A nanobody on a helix-turn-helix regulator from Methanosphaera, mutation by mutation

The target is a helix-turn-helix transcriptional regulator from an unclassified Methanosphaera, a member of a broad class of DNA-binding proteins; the chain used here may be one domain of it. The binder is a nanobody, a single antibody domain that grips mainly through three loops, CDR1 to CDR3. Every structure and every verdict on binding below is computed, not measured at the bench.

Target sequence: MKRDDEIFENWGGPDCPIDATLELIGRKWVIAIIRDMFLGCKHFNEFKKNKRNLSNSVLSDTLKFMEEQGLIEKKVSDNNSRHNTEYYLTEKAKKLNVIIYDMLLYGLDVLNCDYDKIDDFQNRMKKGYGELLKIE

Starting binder: QVQLVESGGALVQPGGSLRLSCAASGFTGPPTMMRWYRQAPGKEREWVAGMGGMFGLISYEDSVKGRFTISRDDARNTVYLQMNSLKPEDTAVYYCNVEAAKEYWGQGTQVTVSS

Predicted structure:
């Protein structure tokens, strides 16, 4: 009786691998912040660059969510200075590098993002992000 | 070998300006991030400004935003910090920091803002 069509009729929700991934990285700004951390950002204000409408409260809540989900770790100095808080990717979050790289490829190949009109744009973007995202 | 050498620190009156320079040498490729930090007497070192090597991700700590400008001259392999409207609270040793294959620090340059 348990045919494939019955299984797929109820597919979705927290047990679905795609939905589970979306619950993690589908929240606004999460994947963009992870991208920025691969690019070397680690201080709070470094994450705000080029993110229109990202308020301090939304950024703070997003970083808290990411920490709770095990995507980032917060490092505070021994004297608890808030100005020295740094954020680092966990090993769990580093495994998202290939997803971010495929998002780049989609933007280049399907959305035709050609920002600078340079002759070798696609190869330069693939090389640069390949290095920074540590794509093998 | 990688070297970072800061210069431009001086004694200046409140409201004055200084430009710090960080001459970089020995790098085999573009750095990931270039940053300025500062450390006031009796305080821990704090981040001031940062600039991405590839994508130009410029950002500032809130207390210096609008007064300080980070920039670079690729031809000279030099990172700058233009500091305007200086306040006594800006008194510190300023350090250049470059993140590449690993993290590199300069020895620092003293900025003193006093009347």
């Amino acid at each position: 009786m348990k045919r494939d069509d019955e299984i797929f009729e109820n597919w979705g929700g927290p047990d679905c691998p795609i939905d589970a991934t979306l619950e993690l990285i589908g929240r606004k700004w999460v994947i963009a912040i992870i991208r920025d951390m691969f690019l070397g950002c680690k201080h709070f204000n470094e994450f705000k660059k080029n993110k229109r409408n990202l308020s301090n409260s939304v950024l703070s809540d997003t970083l808290k969510f990411m920490e709770e989900q095990g995507l980032i770790e917060k490092k505070v100095s021994d004297n608890n200075s808030r100005h020295n808080t740094e954020y680092y990717l966990t090993e769990k979050a580093k495994k998202l590098n290939v997803i971010i790289y495929d998002m780049l490829l989609y933007g280049l190949d399907v959305l035709n993002c050609d920002y600078d009109k340079i002759d070798d744009f696609q190869n330069r973007m693939k090389k640069g992000y390949g290095e920074l995202l540590k794509i093998e | 070998q990688v070297q970072l050498v800061e210069s431009g620190g001086a004694l200046v009156q409140p409201g004055g300006s200084l430009r710090l320079s960080c001459a970089a040498s020995g790098f085999t490729g573009p750095p990931t991030m270039m940053r300025w930090y500062r450390q006031a007497p009796g305080k821990e070192r704090e981040w001031v400004a940062g600039m991405g090597g590839m994508f130009g991700l410029i950002s500032y700590e809130d207390s210096v935003k609008g007064r300080f400008t980070i920039s670079r001259d690729d031809a000279r392999n030099t990172v700058y910090l233009q500091m305007n409207s200086l306040k006594p609270e800006d008194t510190a040793v300023y350090y250049c920091n470059v993140e590449a294959a690993k993290e590199y620090w300069g020895q620092g340059t003293q900025v003193t803002v006093s009347s």

Residues are numbered sequentially along each chain. The site on the target combines a greasy patch (L39, M125, Y129, L132) with a polar, charged stretch (K42, H43, N45, E46). In the starting model, the binder's M54 and F55, both in CDR2, cover the greasy patch. R35, at the end of CDR1, forms a salt bridge with E46 and its side chain hydrogen-bonds to the backbone of G40, despite the like charge of nearby K42. E103 in CDR3 forms a salt bridge with K42. This binder is the first incumbent, and each mutant is compared with the incumbent of its moment.

1. The first mutant carries P30I and M33A in CDR1 and M54F in CDR2. It is computed to be unfavorable, so the incumbent stays. In the incumbent, P30 has no steady contact, M33 packs against the target's G40, and M54 covers G128 and L132. The model finds no reliable placement for the mutant, so its new contacts cannot be read. Trimming M33 to alanine removes bulk that had rested on G40, which may contribute, but the three mutations are not separated.

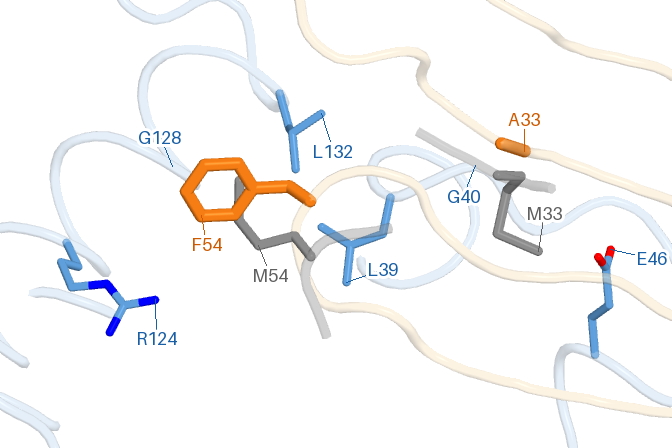
Close-up of the binder mutations M54F and M33A, with the old side chains in gray, the new ones in orange and target residues including L39, G40, G128 and L132 in blue. These views use one predicted model apiece and draw its polar contacts as dashes; some don't hold up in repeat predictions, and the text doesn't count them.

2. Next come T32H and R35F in CDR1 with I58D in CDR2. Predicted affinity decreases sharply, and the incumbent is kept. T32 and I58 make only glancing contacts beforehand, whereas R35 holds E46, the G40 backbone, K42 and H43. Phenylalanine has no charge with which to replace the salt bridge to E46, a likely part of the loss. Again the mutant has no dependable pose, so this remains an inference.

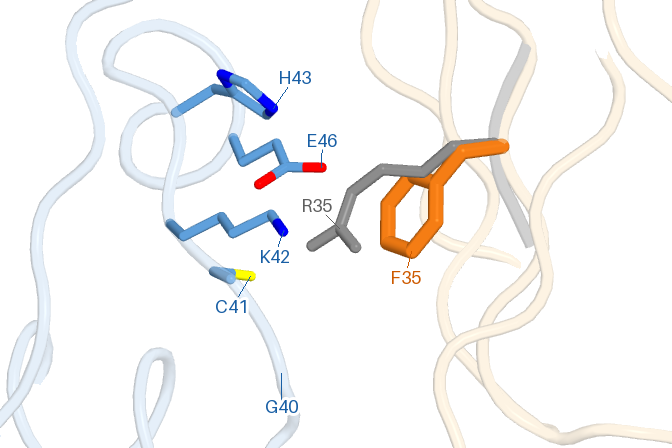
Close-up of the binder mutation R35F, laid onto the earlier design's pose, with target residues G40, C41, K42, H43 and E46.

3. This mutant pairs M54F in CDR2 with E99D in CDR3. It is predicted to boost binding, and it becomes the new incumbent. F54 keeps the contacts with G128 and L132 and adds E131, while T32 now reaches L132 and M33 reaches C41. Residue 99 goes from brushing G40 to no steady contact. The broader aromatic face of phenylalanine probably suits this greasy patch better than methionine does, though E99D comes along with it. M54F also appeared in the first mutant, so its effect depends on its companions.

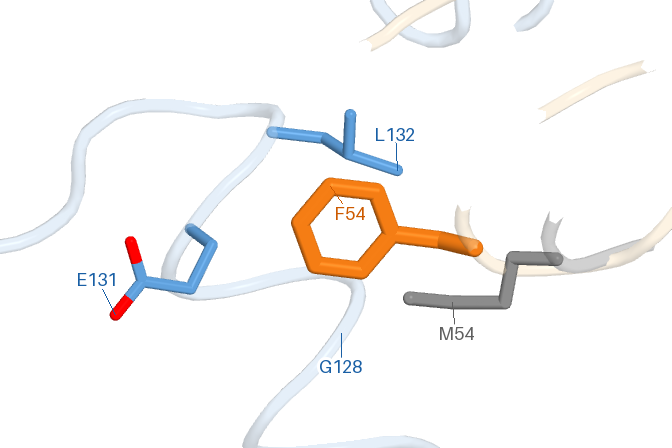
Close-up of the binder mutation M54F, with target residues G128, E131 and L132.

4. Three CDR2 mutations follow: G52Q, L57Y and I58T. Computed binding goes up, and the mutant replaces the incumbent. Glycine at 52 had touched nothing steadily; Q52 packs against L39, and its side chain hydrogen-bonds to that residue's backbone. Y57 gives up the packing of L57 on L39, and T32 loses L132. At 58 the binder's backbone, not the threonine side chain, gains a hydrogen bond to K49. The new reach and polarity of Q52 are a plausible source of the gain, but the trio is tested only together.

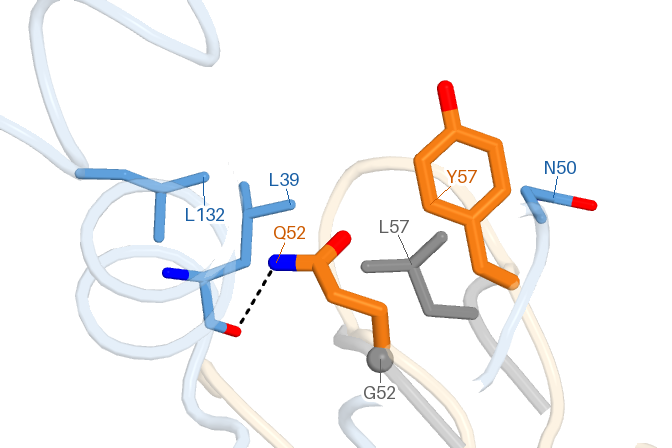
Close-up of the binder mutations L57Y and G52Q, with target residues L39, N50 and L132.

5. The next set is G53A and F55L in CDR2 with E103D in CDR3. The mutant is predicted to stabilize the complex and is carried forward as the incumbent. On paper it loses a good deal: L55 only grazes L39, M125 and Y129, where F55 had packed firmly, and the shorter D103 no longer forms the salt bridge with K42. In return, F54 gains M125 and Y129 while leaving E131, and Y57 settles on K49. A smaller residue at 55 may leave F54 more room on the greasy patch. A53 makes no steady contact.

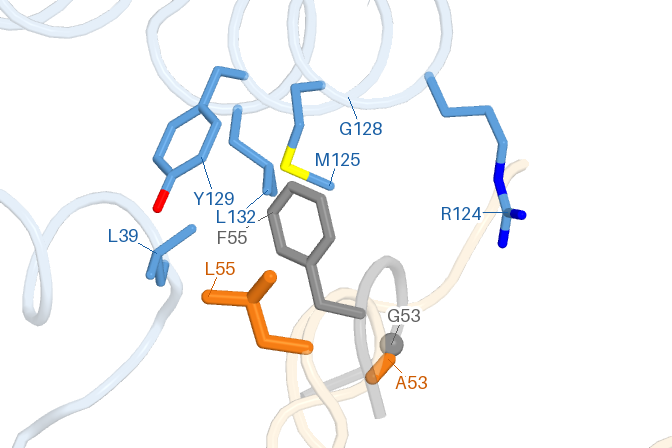
Close-up of the binder mutations F55L and G53A, with target residues including L39, M125, G128, Y129 and L132.

6. Here P30N and R35L in CDR1 join S59G in CDR2. Computed binding goes down by a wide margin, and the incumbent holds. R35 still carries the salt bridge to E46 and the bond to the G40 backbone, and S59 packs on E46 as well. Leucine is uncharged and glycine has no side chain, so both mutations probably weaken the hold on E46. No trustworthy pose exists to confirm it.

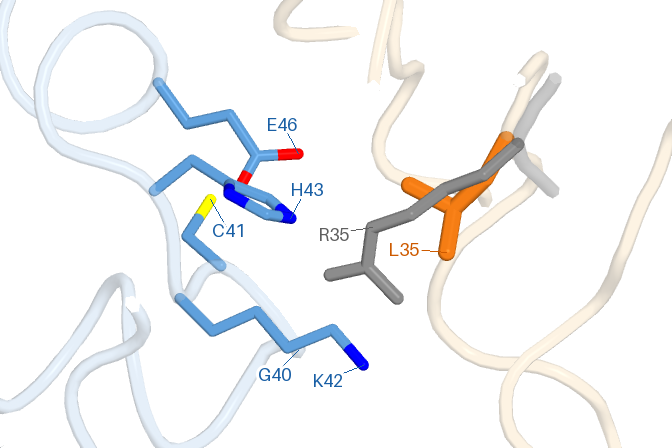
Close-up of the binder mutation R35L, with target residues G40, C41, K42, H43 and E46.

7. This mutant combines R35I in CDR1 with Y57V in CDR2. It is computed to be strongly unfavorable, and the incumbent remains. This time the pose can be read: I35 merely skims K42 and H43, without the salt bridge or the bond to G40. The framework residue Y37 also loses its hydrogen bond to H43. V57 keeps K49 but drops N50, and the backbone at 58 bonds to K49. The loss of arginine's charge and polarity is the likeliest cause, with Y57V a possible contributor.

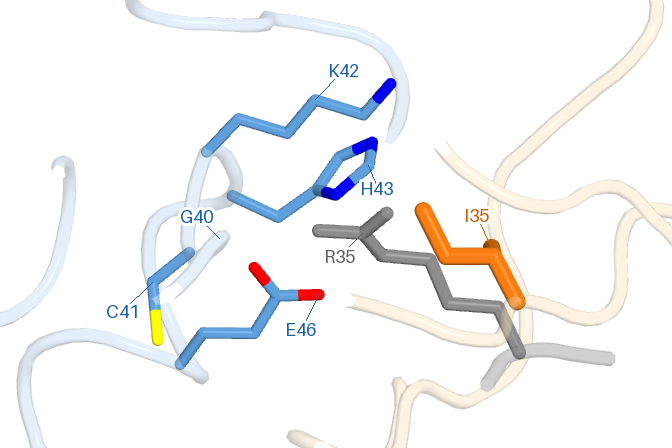
Close-up of the binder mutation R35I, with target residues G40, C41, K42, H43 and E46.

8. Three CDR2 mutations come together: G50P, L55F and S59N. The mutant is predicted to diminish binding severely and is not adopted. Contacts alone would suggest otherwise, since F55 again covers L39, M125, G128, Y129 and L132, P50 packs on E46, and N59 bonds to the backbone of N45 and packs on K49. But F54 is pushed off M125, Y129 and L132 toward K127. Two bulky aromatics may be crowding one patch, though proline's stiffness at 50 could matter too.

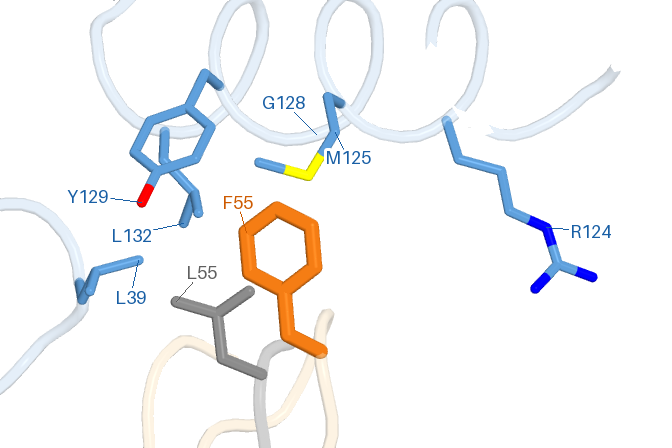
Close-up of the binder mutation L55F, with target residues including L39, M125, G128, Y129 and L132.

9. The mutations are P30L in CDR1, Y57F in CDR2 and D103I in CDR3. Predicted affinity is essentially unchanged, and the incumbent stays. L30 gains packing on E131 and L132, F57 exchanges N50 for C41 while keeping K49, and I103 grazes K42 just as D103 did. The added greasy contact brings no net benefit, and the contacts do not show what offsets it.

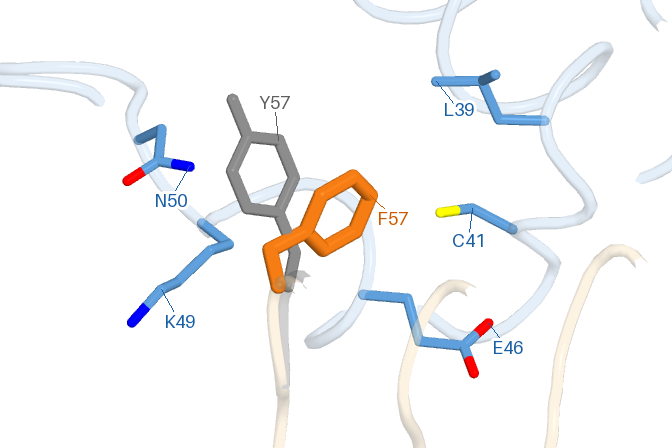
Close-up of the binder mutation Y57F, with target residues L39, C41, E46, K49 and N50.

10. P31I and T32I in CDR1 are joined by Q52A in CDR2. The mutant is predicted to destabilize the complex, and the incumbent is retained. I32 shifts from L39 to L132, and I31 finds nothing steady. A52 loses both the packing on L39 and the bond to its backbone, W47 loses its hydrogen bond to E46, and Y57 loses N50. Alanine is too short and nonpolar to do glutamine's work, a reasonable partial explanation.

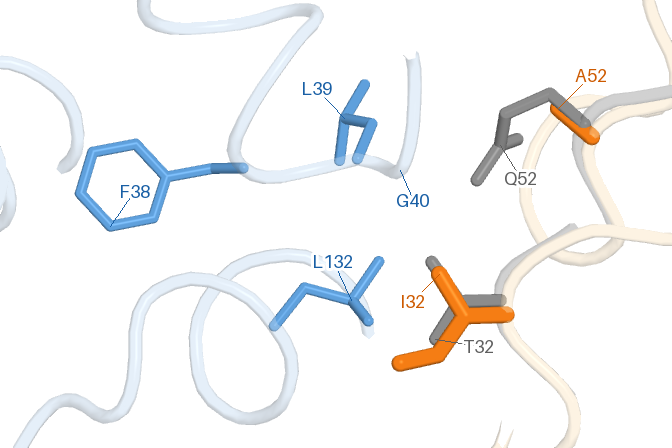
Close-up of the binder mutations T32I and Q52A, with target residues F38, L39, G40 and L132.

11. A related set has P30I and T32L in CDR1 with Q52N in CDR2. Computed binding drops heavily, and the incumbent is unchanged. N52 preserves the bond to the L39 backbone but, one carbon shorter, no longer packs on L39. L32 spreads over L39, G40 and L132, I30 brushes E131, and Y57 gains C41, while W47 again loses its bond to E46. These modest losses do not account for so large a fall.

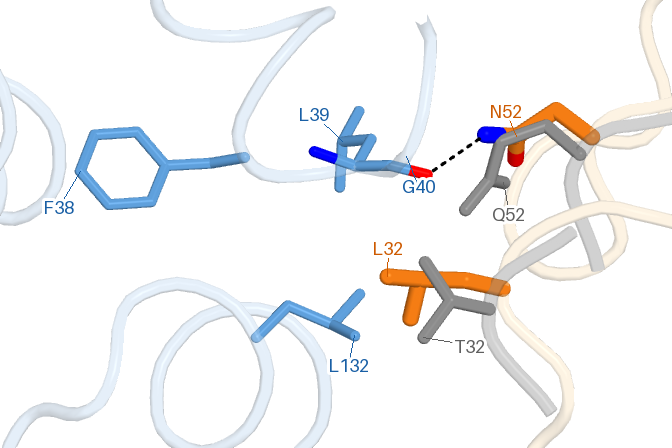
Close-up of the binder mutations T32L and Q52N, with target residues F38, L39, G40 and L132.

12. This mutant has P30V in CDR1 and F54L and Y57D in CDR2. It is computed to be neutral, and the incumbent is kept. V30 packs on E131 and L132, L54 covers the same four residues as F54 (M125, G128, Y129 and L132), and L55 firms up on M125. D57 still packs on K49 and adds a hydrogen bond to N50. Leucine is greasy enough to serve at 54, it seems, at least in this company.

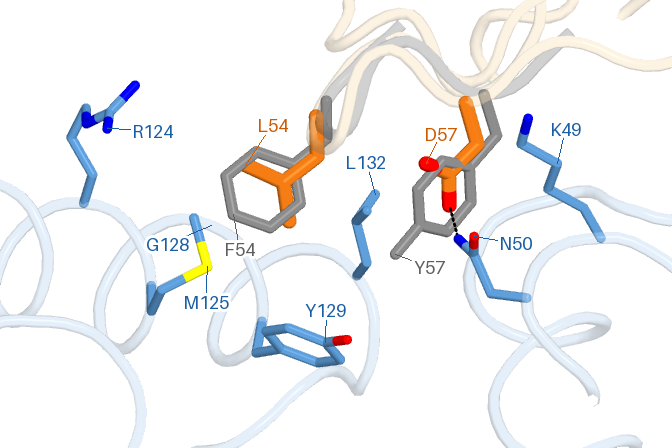
Close-up of the binder mutations F54L and Y57D, with target residues including K49, N50, M125, G128, Y129 and L132.

13. T32E and R35Y in CDR1 accompany Y57F in CDR2. Predicted affinity decreases greatly, and the incumbent stands. All three new side chains lack steady contacts, and W47 loses its bond to E46. Tyrosine is polar but uncharged, so it cannot restore the salt bridge that R35 makes with E46. Y57F was also present in a neutral mutant, which makes it a less likely culprit.

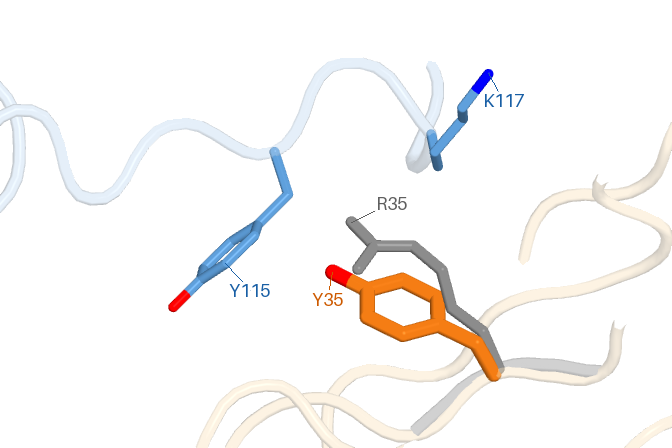
Close-up of the binder mutation R35Y, with the old binder laid onto the new pose and target residues Y115 and K117 drawn.

14. R35F in CDR1 is combined with F54Y and L55I in CDR2. The mutant is computed to be highly unfavorable, and the incumbent remains. It has no reliable pose. The loss of arginine's charge beside E46 is again a likely factor, while the shares of F54Y and L55I stay unknown.

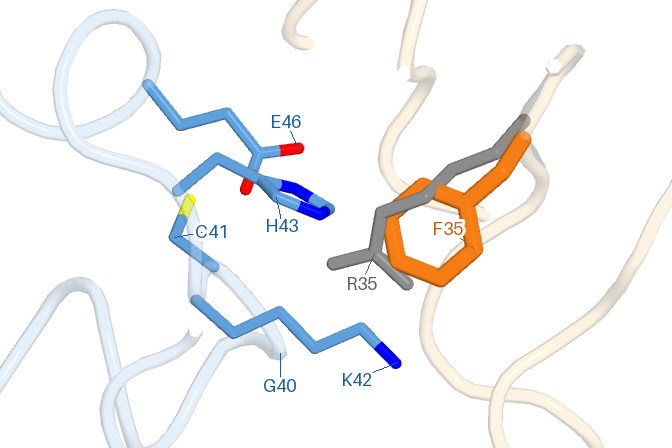
Close-up of the binder mutation R35F, with target residues G40, C41, K42, H43 and E46.

15. Three CDR2 mutations are made: G50R, F54Y and Y57I. Computed binding falls steeply, and the incumbent is kept. G50 had only skimmed E46, F54 covered the greasy patch, and Y57 packed on K49 and N50. Without a dependable pose the cause is open; tyrosine's added polarity at 54 may suit the greasy patch poorly.

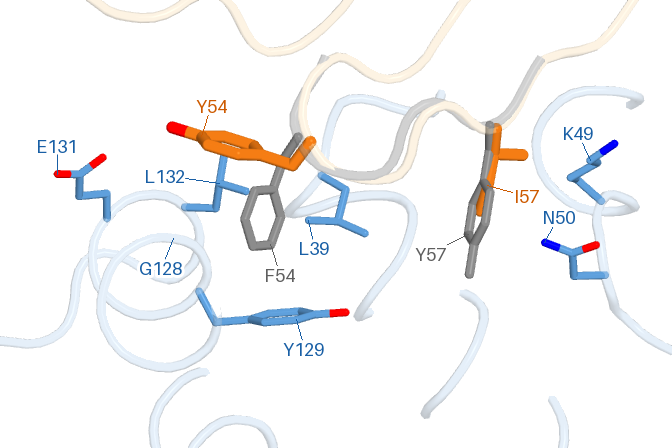
Close-up of the binder mutations F54Y and Y57I, laid onto the earlier design's pose, with target residues including K49, N50, G128, Y129 and L132.

The best design overall is the mutant from paragraph 5, which carries all three adopted sets of mutations and is predicted to bind far better than the starting binder.

Final binder: QVQLVESGGALVQPGGSLRLSCAASGFTGPPTMMRWYRQAPGKEREWVAGMQAFLGYTSYEDSVKGRFTISRDDARNTVYLQMNSLKPEDTAVYYCNVDAAKDYWGQGTQVTVSS

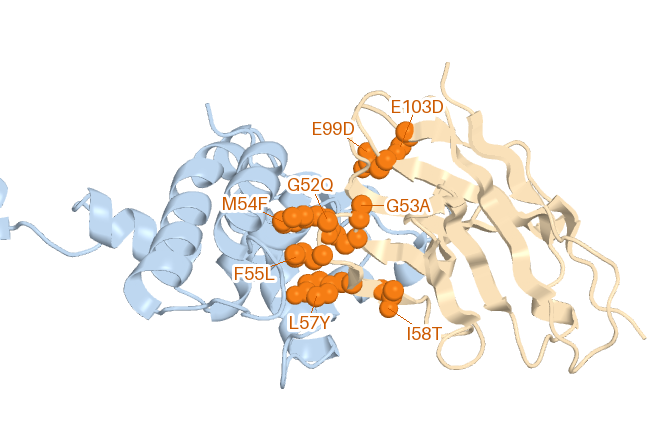
The whole final complex, with the target in pale blue, the binder in pale orange and the side chains that differ from the start as orange spheres.

What the predictions favor at this site is a charged anchor beside a greasy one. At 35, keep arginine: phenylalanine, leucine, isoleucine and tyrosine all appear only in mutants with large predicted losses, always with companions. At 54, favor a greasy side chain that covers M125, G128, Y129 and L132; phenylalanine serves well and leucine seems tolerated, while tyrosine occurs only in heavily losing sets. At 55, leucine looks a better neighbor for F54 than a second phenylalanine.

At 52, glutamine is favored for combining length with polarity at L39; alanine and asparagine both come with losses. Position 57, near K49 and N50, is more forgiving, since tyrosine, phenylalanine and aspartate each appear in a mutant that holds its ground or gains. Threonine at 32, methionine at 33, glycine at 50 and serine at 59 are best left alone, though no mutation there is tested by itself. A salt bridge from 103 to K42 appears dispensable, and extra greasy contact from position 30 earns nothing clear. Above all, avoid giving up the charge that meets E46, and do not judge a mutant by its number of contacts alone.